The target, the N-terminal of MaoC-like dehydratase domain-containing protein from a Rhodobiaceae bacterium, poses a problem of mixed chemistry. Its site sets greasy helical side chains beside loops bearing charges and exposed backbone, and a binder must cover the former without stranding the latter away from water.

Target sequence: MLNLNAINYEFPGDSFIIDKKTNELVSLSTGKQTSINIDNNDSHQIFSLIAMSHSGISLDELFKLLDFDVSKGPMLGQCDISFNSKIMLNQKYDVKGRIISLDHKKSKKIGDIDIVKFVVEIILEKEKIVSAEYTLILPC

Starting nanobody: QVQLVESGGGLVQPGGRLRLSCAASGFTSIPDATQWYRQSPGTERELVAAITKNGFPFDYGDSVKGRFTISRDNAKTTVYLEMNSLKPEDTATYYCSAFHKVTFYWGRGTQVTVSS

The predicted pose of the binder on its target:
């Protein structure tokens, strides 16, 4: 039985800023150097991905929080990701995440499963920049 | 010394599937992200999937959404790309990459060819 107290658990989160020097080092590492964008403050696309890791909790830690026995074979179901805008240089972003819902489903064929949804969001001044919603399917 | 070794590429018919593997060694900690890129001759490398050190996966590009799935083993040393419903336009060299701190590390690539 999953830990029902995990409903609405807020992840520790973090904040980040991408400076120009860091972005240039990353761009050189990929071999993509030629940009004609004179006023372009956009960061390399990898930083949207790296920012999501600042949620403060790993998937393994999430299973522990849920009191889920990983030997039962967790499955990551649906992932819905929205990219509303690019991450800009020299702006402070917050990363937040939370468990949205925990639902129990009964199945005569495969036994009971729990469905857990959680979200991780990159936020600038209360606006969602990137939002990822994950669905976990956890056999009981 | 960091090393990324891809395997699992090959020739497959349209509609087929392949599983690519990327074995990582020489890292002192789990990379910040591990990714699959692909490149056809005359094009730039294209990010197709990534997984963060936290274990959260992403698929990139409208052309691969819903068809490619990235995963990682329990030891977190091998990253997989499961490619389903393969199309001729998926023909490319597939590169495993790890991003750690501010540096990309690259494997040598594995060829995937989708042809009748």
């Amino acid at each position: 039985m999953l830990n029902l107290n995990a409903i609405n658990y807020e992840f520790p989160g973090d904040s980040f800023i991408i400076d120009k020097k860091t972005n240039e080092l990353v761009s050189l590492s990929t071999g993509k150097q030629t940009s004609i964008n004179i006023d372009n403050n956009d960061s390399h696309q990898i930083f949207s991905l790296i920012a999501m890791s600042h949620s403060g909790i790993s998937l393994d830690e999430l299973f522990k929080l849920l009191d889920f026995d990983v030997s039962k074979g967790p499955m990551l179901g649906q992932c819905d990701i929205s990219f509303n805008s690019k991450i800009m240089l020299n702006q402070k972003y917050d990363v937040k995440g939370r468990i949205i819902s925990l639902d129990h489903k009964k199945s005569k064929k495969i036994g009971d499963i729990d469905i857990v949804k959680f979200v991780v969001e990159i936020i600038l001044e209360k606006e969602k920049i990137v939002s990822a919603e994950y669905t976990l399917i956890l056999p009981c | 010394q960091v090393q990324l070794v891809e395997s699992g590429g090959g020739l497959v018919q349209p509609g087929g599937r392949l599983r690519l593997s990327c074995a990582a060694s020489g890292f002192t900690s789990i990379p910040d992200a591990t990714q699959w890129y692909r490149q056809s001759p005359g094009t730039e490398r294209e990010l197709v999937a990534a997984i963060t050190k936290n274990g959260f996966p992403f698929d990139y590009g409208d052309s691969v959404k819903g068809r490619f799935t990235i995963s990682r083993d329990n030891a977190k040393t091998t990253v997989y790309l499961e490619m389903n419903s393969l199309k001729p336009e998926d023909t490319a060299t597939y590169y495993c990459s790890a991003f750690h701190k501010v540096t990309f590390y690259w494997g040598r690539g594995t060829q995937v060819t989708v042809s009748s």

Nothing here is measured, as both structures and outcomes are computed predictions. Numbering runs sequentially along each chain, following no antibody scheme. Each mutant is made from the incumbent, the best nanobody so far, and compared with it.

## Mutant 1

Problem: What happens on mutating Gly55 to Thr in CDR2 and Phe104 to Ile in CDR3?

Solution: The mutant is predicted to bind far worse. Gly55 only grazes target Leu59, whereas Phe104 rests against target Val26, Ser29, Thr30, His44 and Ile46. Losing that broad ring may be costly, but no reliable pose emerges and neither mutation is isolated.

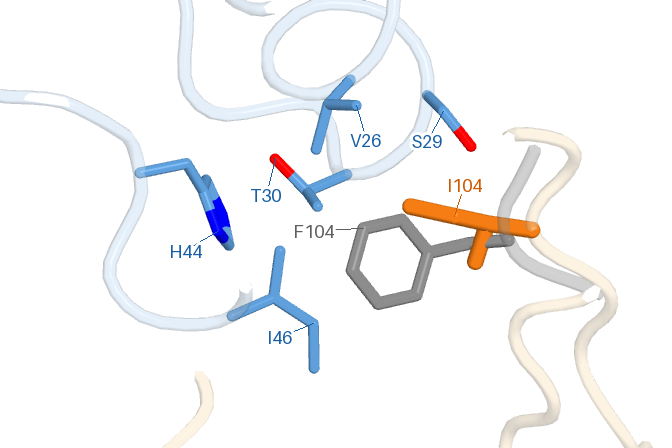
Phe104 to Ile, overlaid near Val26 and Ile46, with the old side chain gray, the new orange and target residues blue. In every panel, a dashed line is a polar contact in that particular model; the text follows the consensus of the predictions, so the two can differ.

## Mutant 2

Problem: How does Gln35 to Arg in CDR1 fare alongside Asn54 to Gly in CDR2?

Solution: The pair greatly underperforms in silico. Gln35 merely brushes target Ile46 and Leu49, but Asn54 hydrogen-bonds to target Ser55 and the backbone of Ser53, Ile57 and Leu59. Removing its amide or putting charge near hydrophobic residues could each explain the uncertain pose.

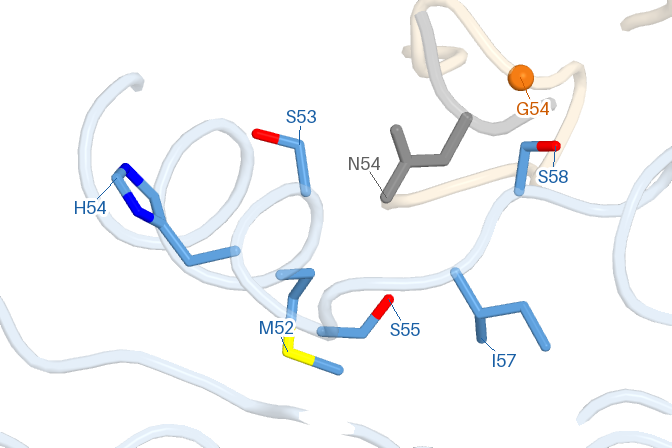
Asn54 to Gly, overlaid near target Ser53, Ser55 and Ile57.

## Mutant 3

Problem: What does Thr103 to Val do in CDR3?

Solution: It is predicted to be neutral. Both similarly shaped residues just reach target Ser29, so the hydroxyl appears dispensable. Thr103 stays.

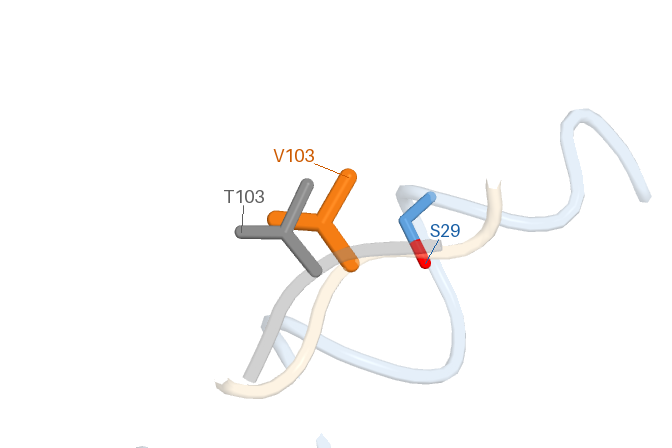
Thr103 to Val beside target Ser29.

## Mutant 4

Problem: What about Asn54 to Gly alone?

Solution: This is predicted to be severely damaging. Glycine has no side chain to bond with the target loop around Ser55, and the nanobody cannot be placed reliably. This mutation alone could account for mutant 2.

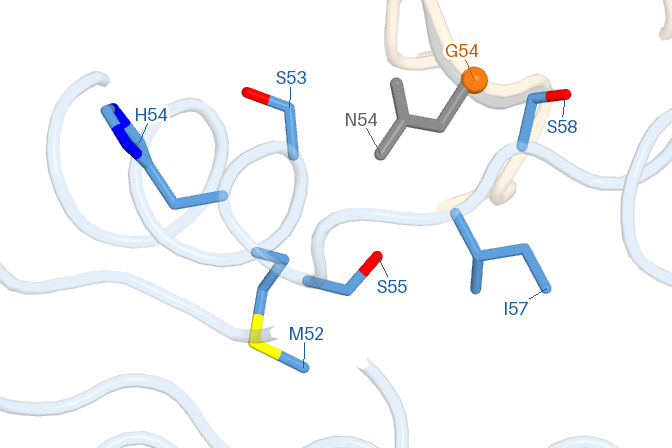
Asn54 to Gly, overlaid on target Met52 through Ser58.

## Mutant 5

Problem: How does CDR1 respond to changing Asp32 to Phe?

Solution: A much weaker binder is expected. Asp32 lightly touches target Ile50, and the mutant has no dependable pose. A ring may not fit here, though that faint contact does not explain the loss.

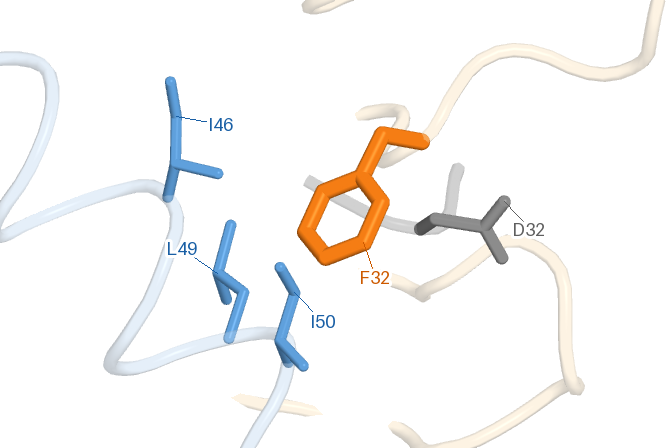
Asp32 to Phe near target Ile46, Leu49 and Ile50.

## Mutant 6

Problem: What follows from Asn54 to Ser?

Solution: Predicted binding is far worse, and the pose is unresolved. Serine is polar, but its short hydroxyl probably cannot bridge target Ser53, Ser55 and Ile57 as the amide does.

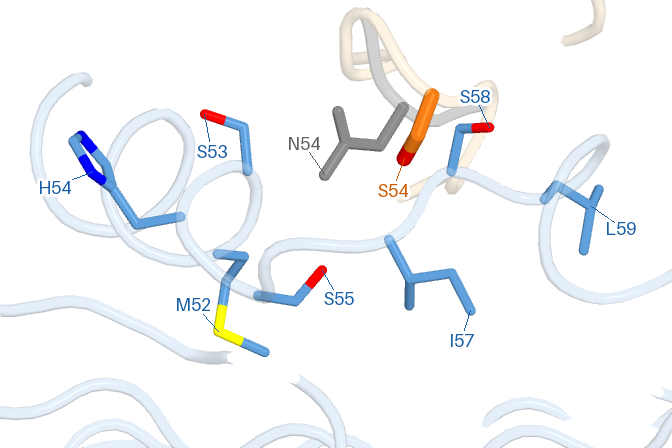
Asn54 to Ser, overlaid near target Ser53, Ser55 and Ile57.

## Mutant 7

Problem: What if Ala33 to Ile in CDR1 accompanies Phe58 to Ile in CDR2?

Solution: The combination is predicted to be strongly deleterious. Both original residues lie against target Leu49, and Phe58 also meets Met52 and Ile81. With no trustworthy new pose, crowding at 33 and lost aromatic surface at 58 are both plausible.

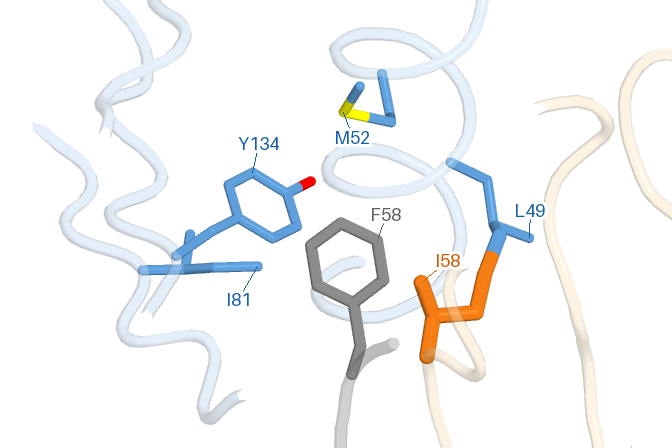
Phe58 to Ile among target Leu49, Met52, Ile81 and Tyr134.

## Mutant 8

Problem: How do Gln35 to Phe and Asn54 to Leu perform together?

Solution: They underperform badly in silico, yielding no credible pose. Leucine approximates asparagine's size but cannot make its side-chain hydrogen bonds. The effect of Phe35, replacing a marginal contact with target Ile46 and Leu49, cannot be separated.

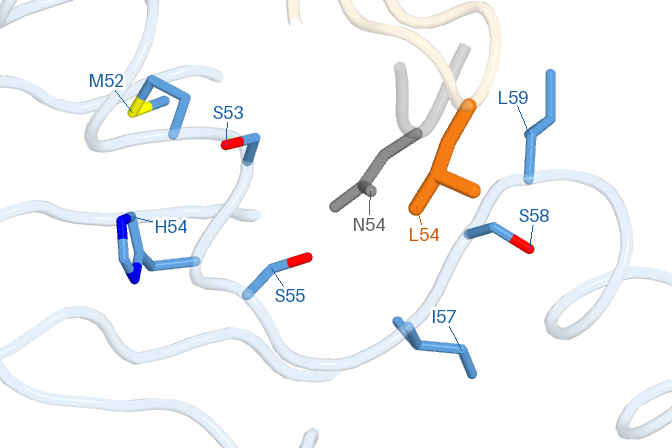
Asn54 to Leu, overlaid near target Ser55 and Ile57.

## Mutant 9

Problem: What comes of Asn54 to Tyr with Phe99 to Ile in CDR3?

Solution: This mutant is expected to be a far weaker binder. Tyrosine may be too large for the target loop, and isoleucine removes a ring that meets target Val26, Ile46 and Ile50. The pose is uncertain, as is each mutation's share.

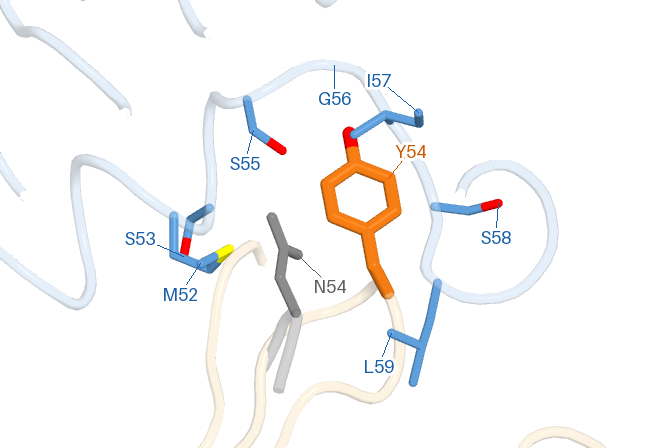
Asn54 to Tyr near target Ser55, Gly56 and Ile57.

## Mutant 10

Problem: What is the effect of Val102 to Gly in CDR3?

Solution: The mutant greatly outperforms the incumbent in silico and replaces it. Valine's packing against target Leu25 gives way to a hydrogen bond between the backbones of Gly102 and target Thr22, perhaps because small, flexible glycine allows a closer approach.

The pose also shifts. Binder Leu47 gains target Gln45, binder Thr52 gains Met52, and Asn54 moves a hydrogen bond from the backbone of target Ser53 to that of Met52. Binder Phe56 and Pro57 lose their packing against target Tyr134 and Leu76, respectively.

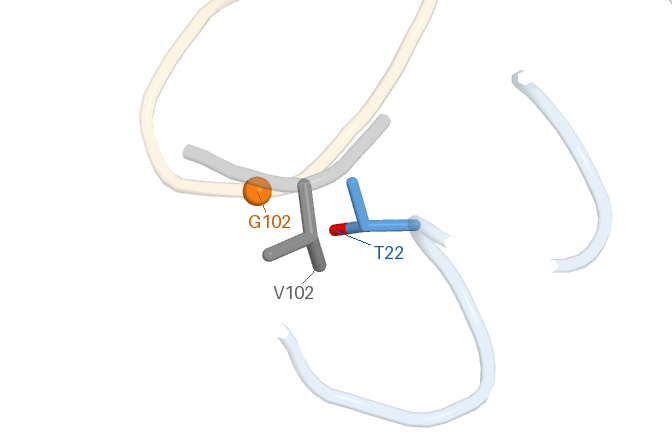
Val102 to Gly beside target Thr22, with the old binder overlaid on the new pose.

## Mutant 11

Problem: How does CDR3 take Lys101 to Arg plus Thr103 to Asn?

Solution: The pair is predicted to be beneficial, and both are kept. Lys101 has no steady partner, whereas Arg101 forms a salt bridge with target Asp19. Position 103 moves from target Leu25 to Thr22, binder Phe99 gains Ile46, and binder Phe104 trades Val26 for Glu24. The charge pairing plausibly helps, though it is not tested alone.

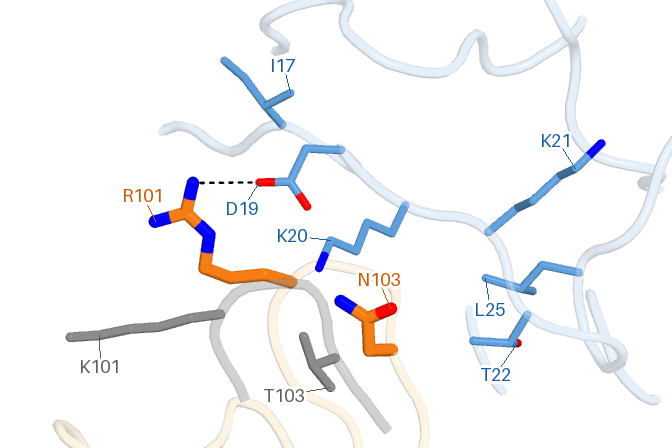
Lys101 to Arg and Thr103 to Asn near target Asp19, Thr22 and Leu25.

## Mutant 12

Problem: What do Gly55 to Trp and Gly102 to Trp bring?

Solution: Much worse binding is predicted, without a settled pose. Gly55 skims target Leu59, and Gly102 now skims Ile18, Thr22 and Leu25. Either site may lack room for an indole or need glycine's backbone freedom.

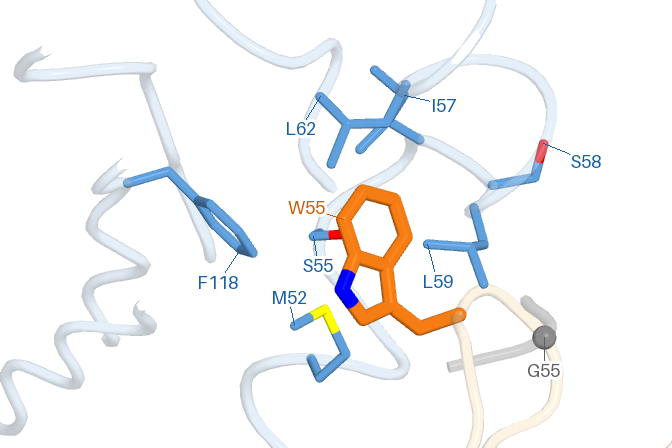
Gly55 to Trp, overlaid near target Leu59, Leu62 and Phe118.

## Mutant 13

Problem: How does Phe56 to His in CDR2 compare?

Solution: It is predicted to be highly damaging. Phe56 nestles against target Met52, Ser58, Leu59 and Leu62, while the mutant finds no convincing placement. This largely hydrophobic patch probably compensates poorly for stripping water from a polar imidazole.

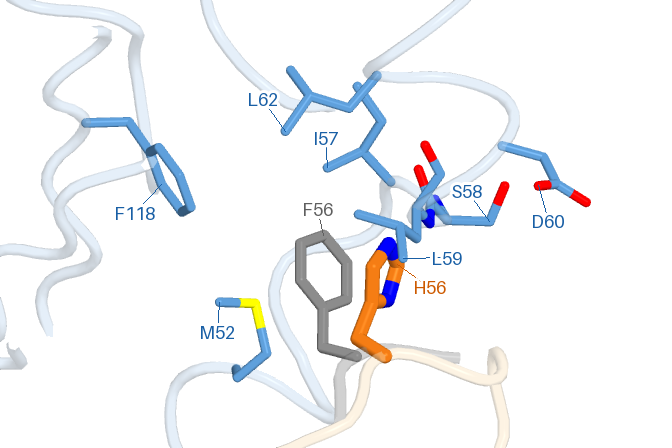
Phe56 to His, overlaid near target Met52, Leu59 and Leu62.

## Mutant 14

Problem: And Lys53 to Leu with Phe56 to Asn, both in CDR2?

Solution: In silico, the mutant underperforms by a wide margin, and its pose is unreliable. Binder Lys53 lies against target Ser53, so its replacement may contribute, but the result fits another polar residue failing to replace Phe56.

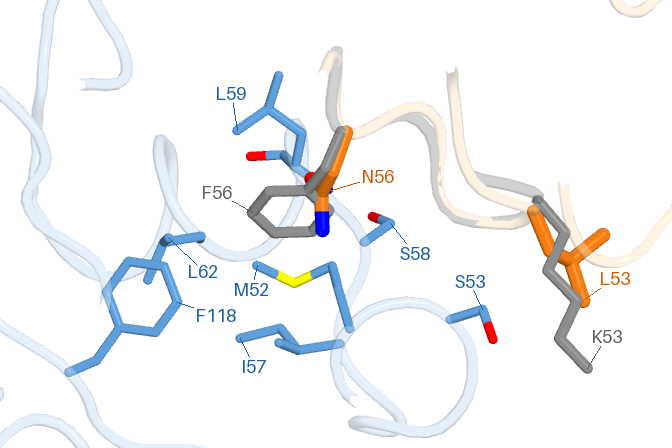
Lys53 to Leu and Phe56 to Asn, overlaid near target Ser53 and Leu59.

## Mutant 15

Problem: What does Asn54 to Gly do in this incumbent, joined by Pro57 to Met in CDR2?

Solution: A weaker binder is expected. Gly54 keeps the backbone hydrogen bond to target Leu59 but loses the bonds to Met52, Ser55 and Ile57. Pro57 grazes target Leu59 and Leu76, while Met57 makes no lasting contact.

As the pose shifts, binder Thr52 and Lys53 lose target Leu49 and Ser53, and Phe99 trades target Ile46 for His54. The penalty is smaller than in mutant 4, possibly because the revised CDR3 helps anchor the nanobody.

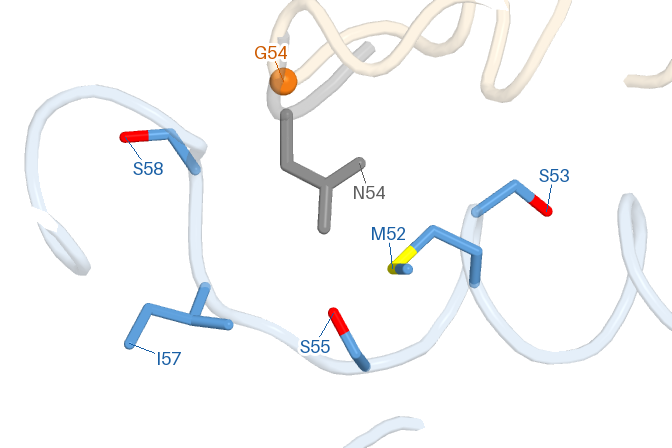
Asn54 to Gly near target Met52, Ser55 and Ile57.

## Mutant 16

Problem: What results from Phe99 to Leu in CDR3?

Solution: The mutation is predicted to be advantageous and is carried forward. Leucine retains target Ile46 and Ile50 but gives up Leu25, while binder Asn103 gains a hydrogen bond to the backbone of target Asp19. A smaller hydrophobe may let the loop settle more comfortably.

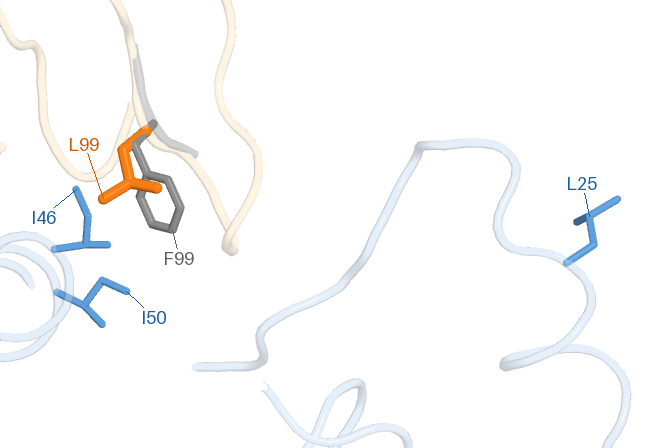
Phe99 to Leu among target Leu25, Ile46 and Ile50.

## Mutant 17

Problem: Where does Lys53 to Arg lead?

Solution: It is predicted to be tolerated, with no clear gain, so Lys53 stays. Lysine simply rests against target Ser53, whereas arginine forms a salt bridge with target Asp14 and hydrogen-bonds to His54 and the Ser53 backbone. These extra contacts do not explain the flat result; the cost of shedding water may offset them.

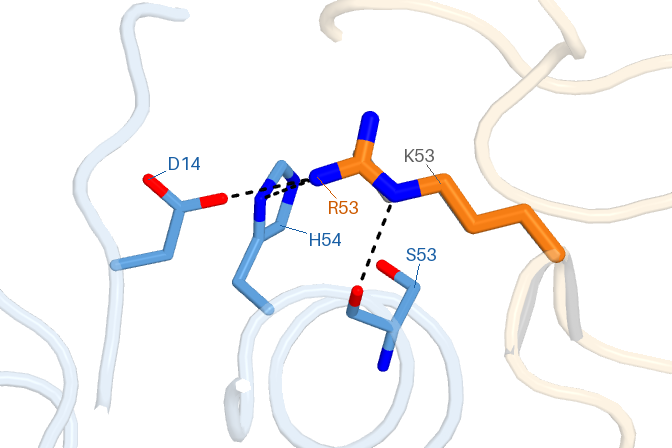
Lys53 to Arg near target Asp14, Ser53 and His54.

## Mutant 18

Problem: How does Asp32 to Trp in CDR1 fare?

Solution: It is predicted to bind far worse. Asp32 now brushes target Ser53 and His54, and the mutant cannot be positioned with confidence. As with phenylalanine, added bulk or lost charge may be responsible.

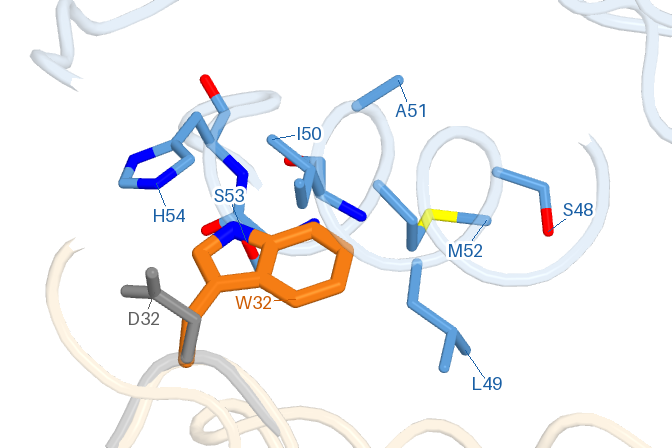
Asp32 to Trp, overlaid near target Ile50, Ser53 and His54.

## What the target wants

The best design is mutant 16, which combines Phe99 to Leu, Lys101 to Arg, Val102 to Gly and Thr103 to Asn, all in CDR3. It far outperforms the start in silico, with a confidently predicted interface.

Final sequence: QVQLVESGGGLVQPGGRLRLSCAASGFTSIPDATQWYRQSPGTERELVAAITKNGFPFDYGDSVKGRFTISRDNAKTTVYLEMNSLKPEDTATYYCSALHRGNFYWGRGTQVTVSS

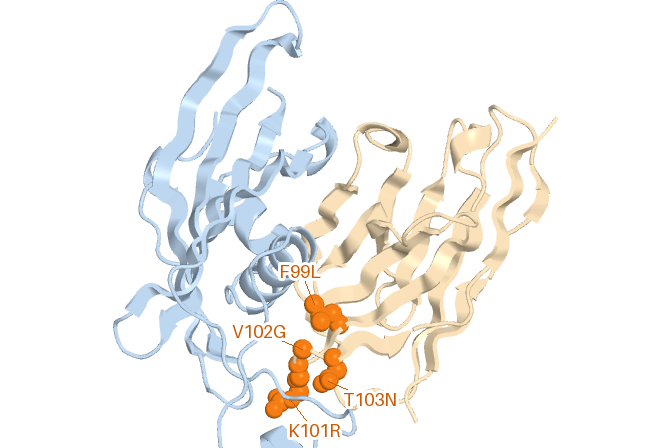
The final complex, with the target pale blue, the binder pale orange and mutated side chains as orange spheres.

In CDR2, the predictions favor a polar anchor beside aromatic rings. The Asn54 amide bonds to target Ser55 and nearby backbone, Phe56 covers the patch around target Met52, Leu59 and Leu62, and Phe58 meets target Leu49, Met52, Leu76 and Tyr134. The binder's small Ala33, Ala50 and Thr52 also surround target Leu49.

In CDR3, they favor leucine at 99 against target Ile46 and Ile50, glycine at 102, and the polar pair Arg101 and Asn103 facing the target loop at Asp19 and Lys21. Phe104 remains against target Ile46.

They disfavor replacing Asn54, making position 56 polar or putting aromatics at 32. On the evidence of paired mutations only, they also disfavor enlarging the glycines at 55 and 102 or removing the rings at 58 and 104.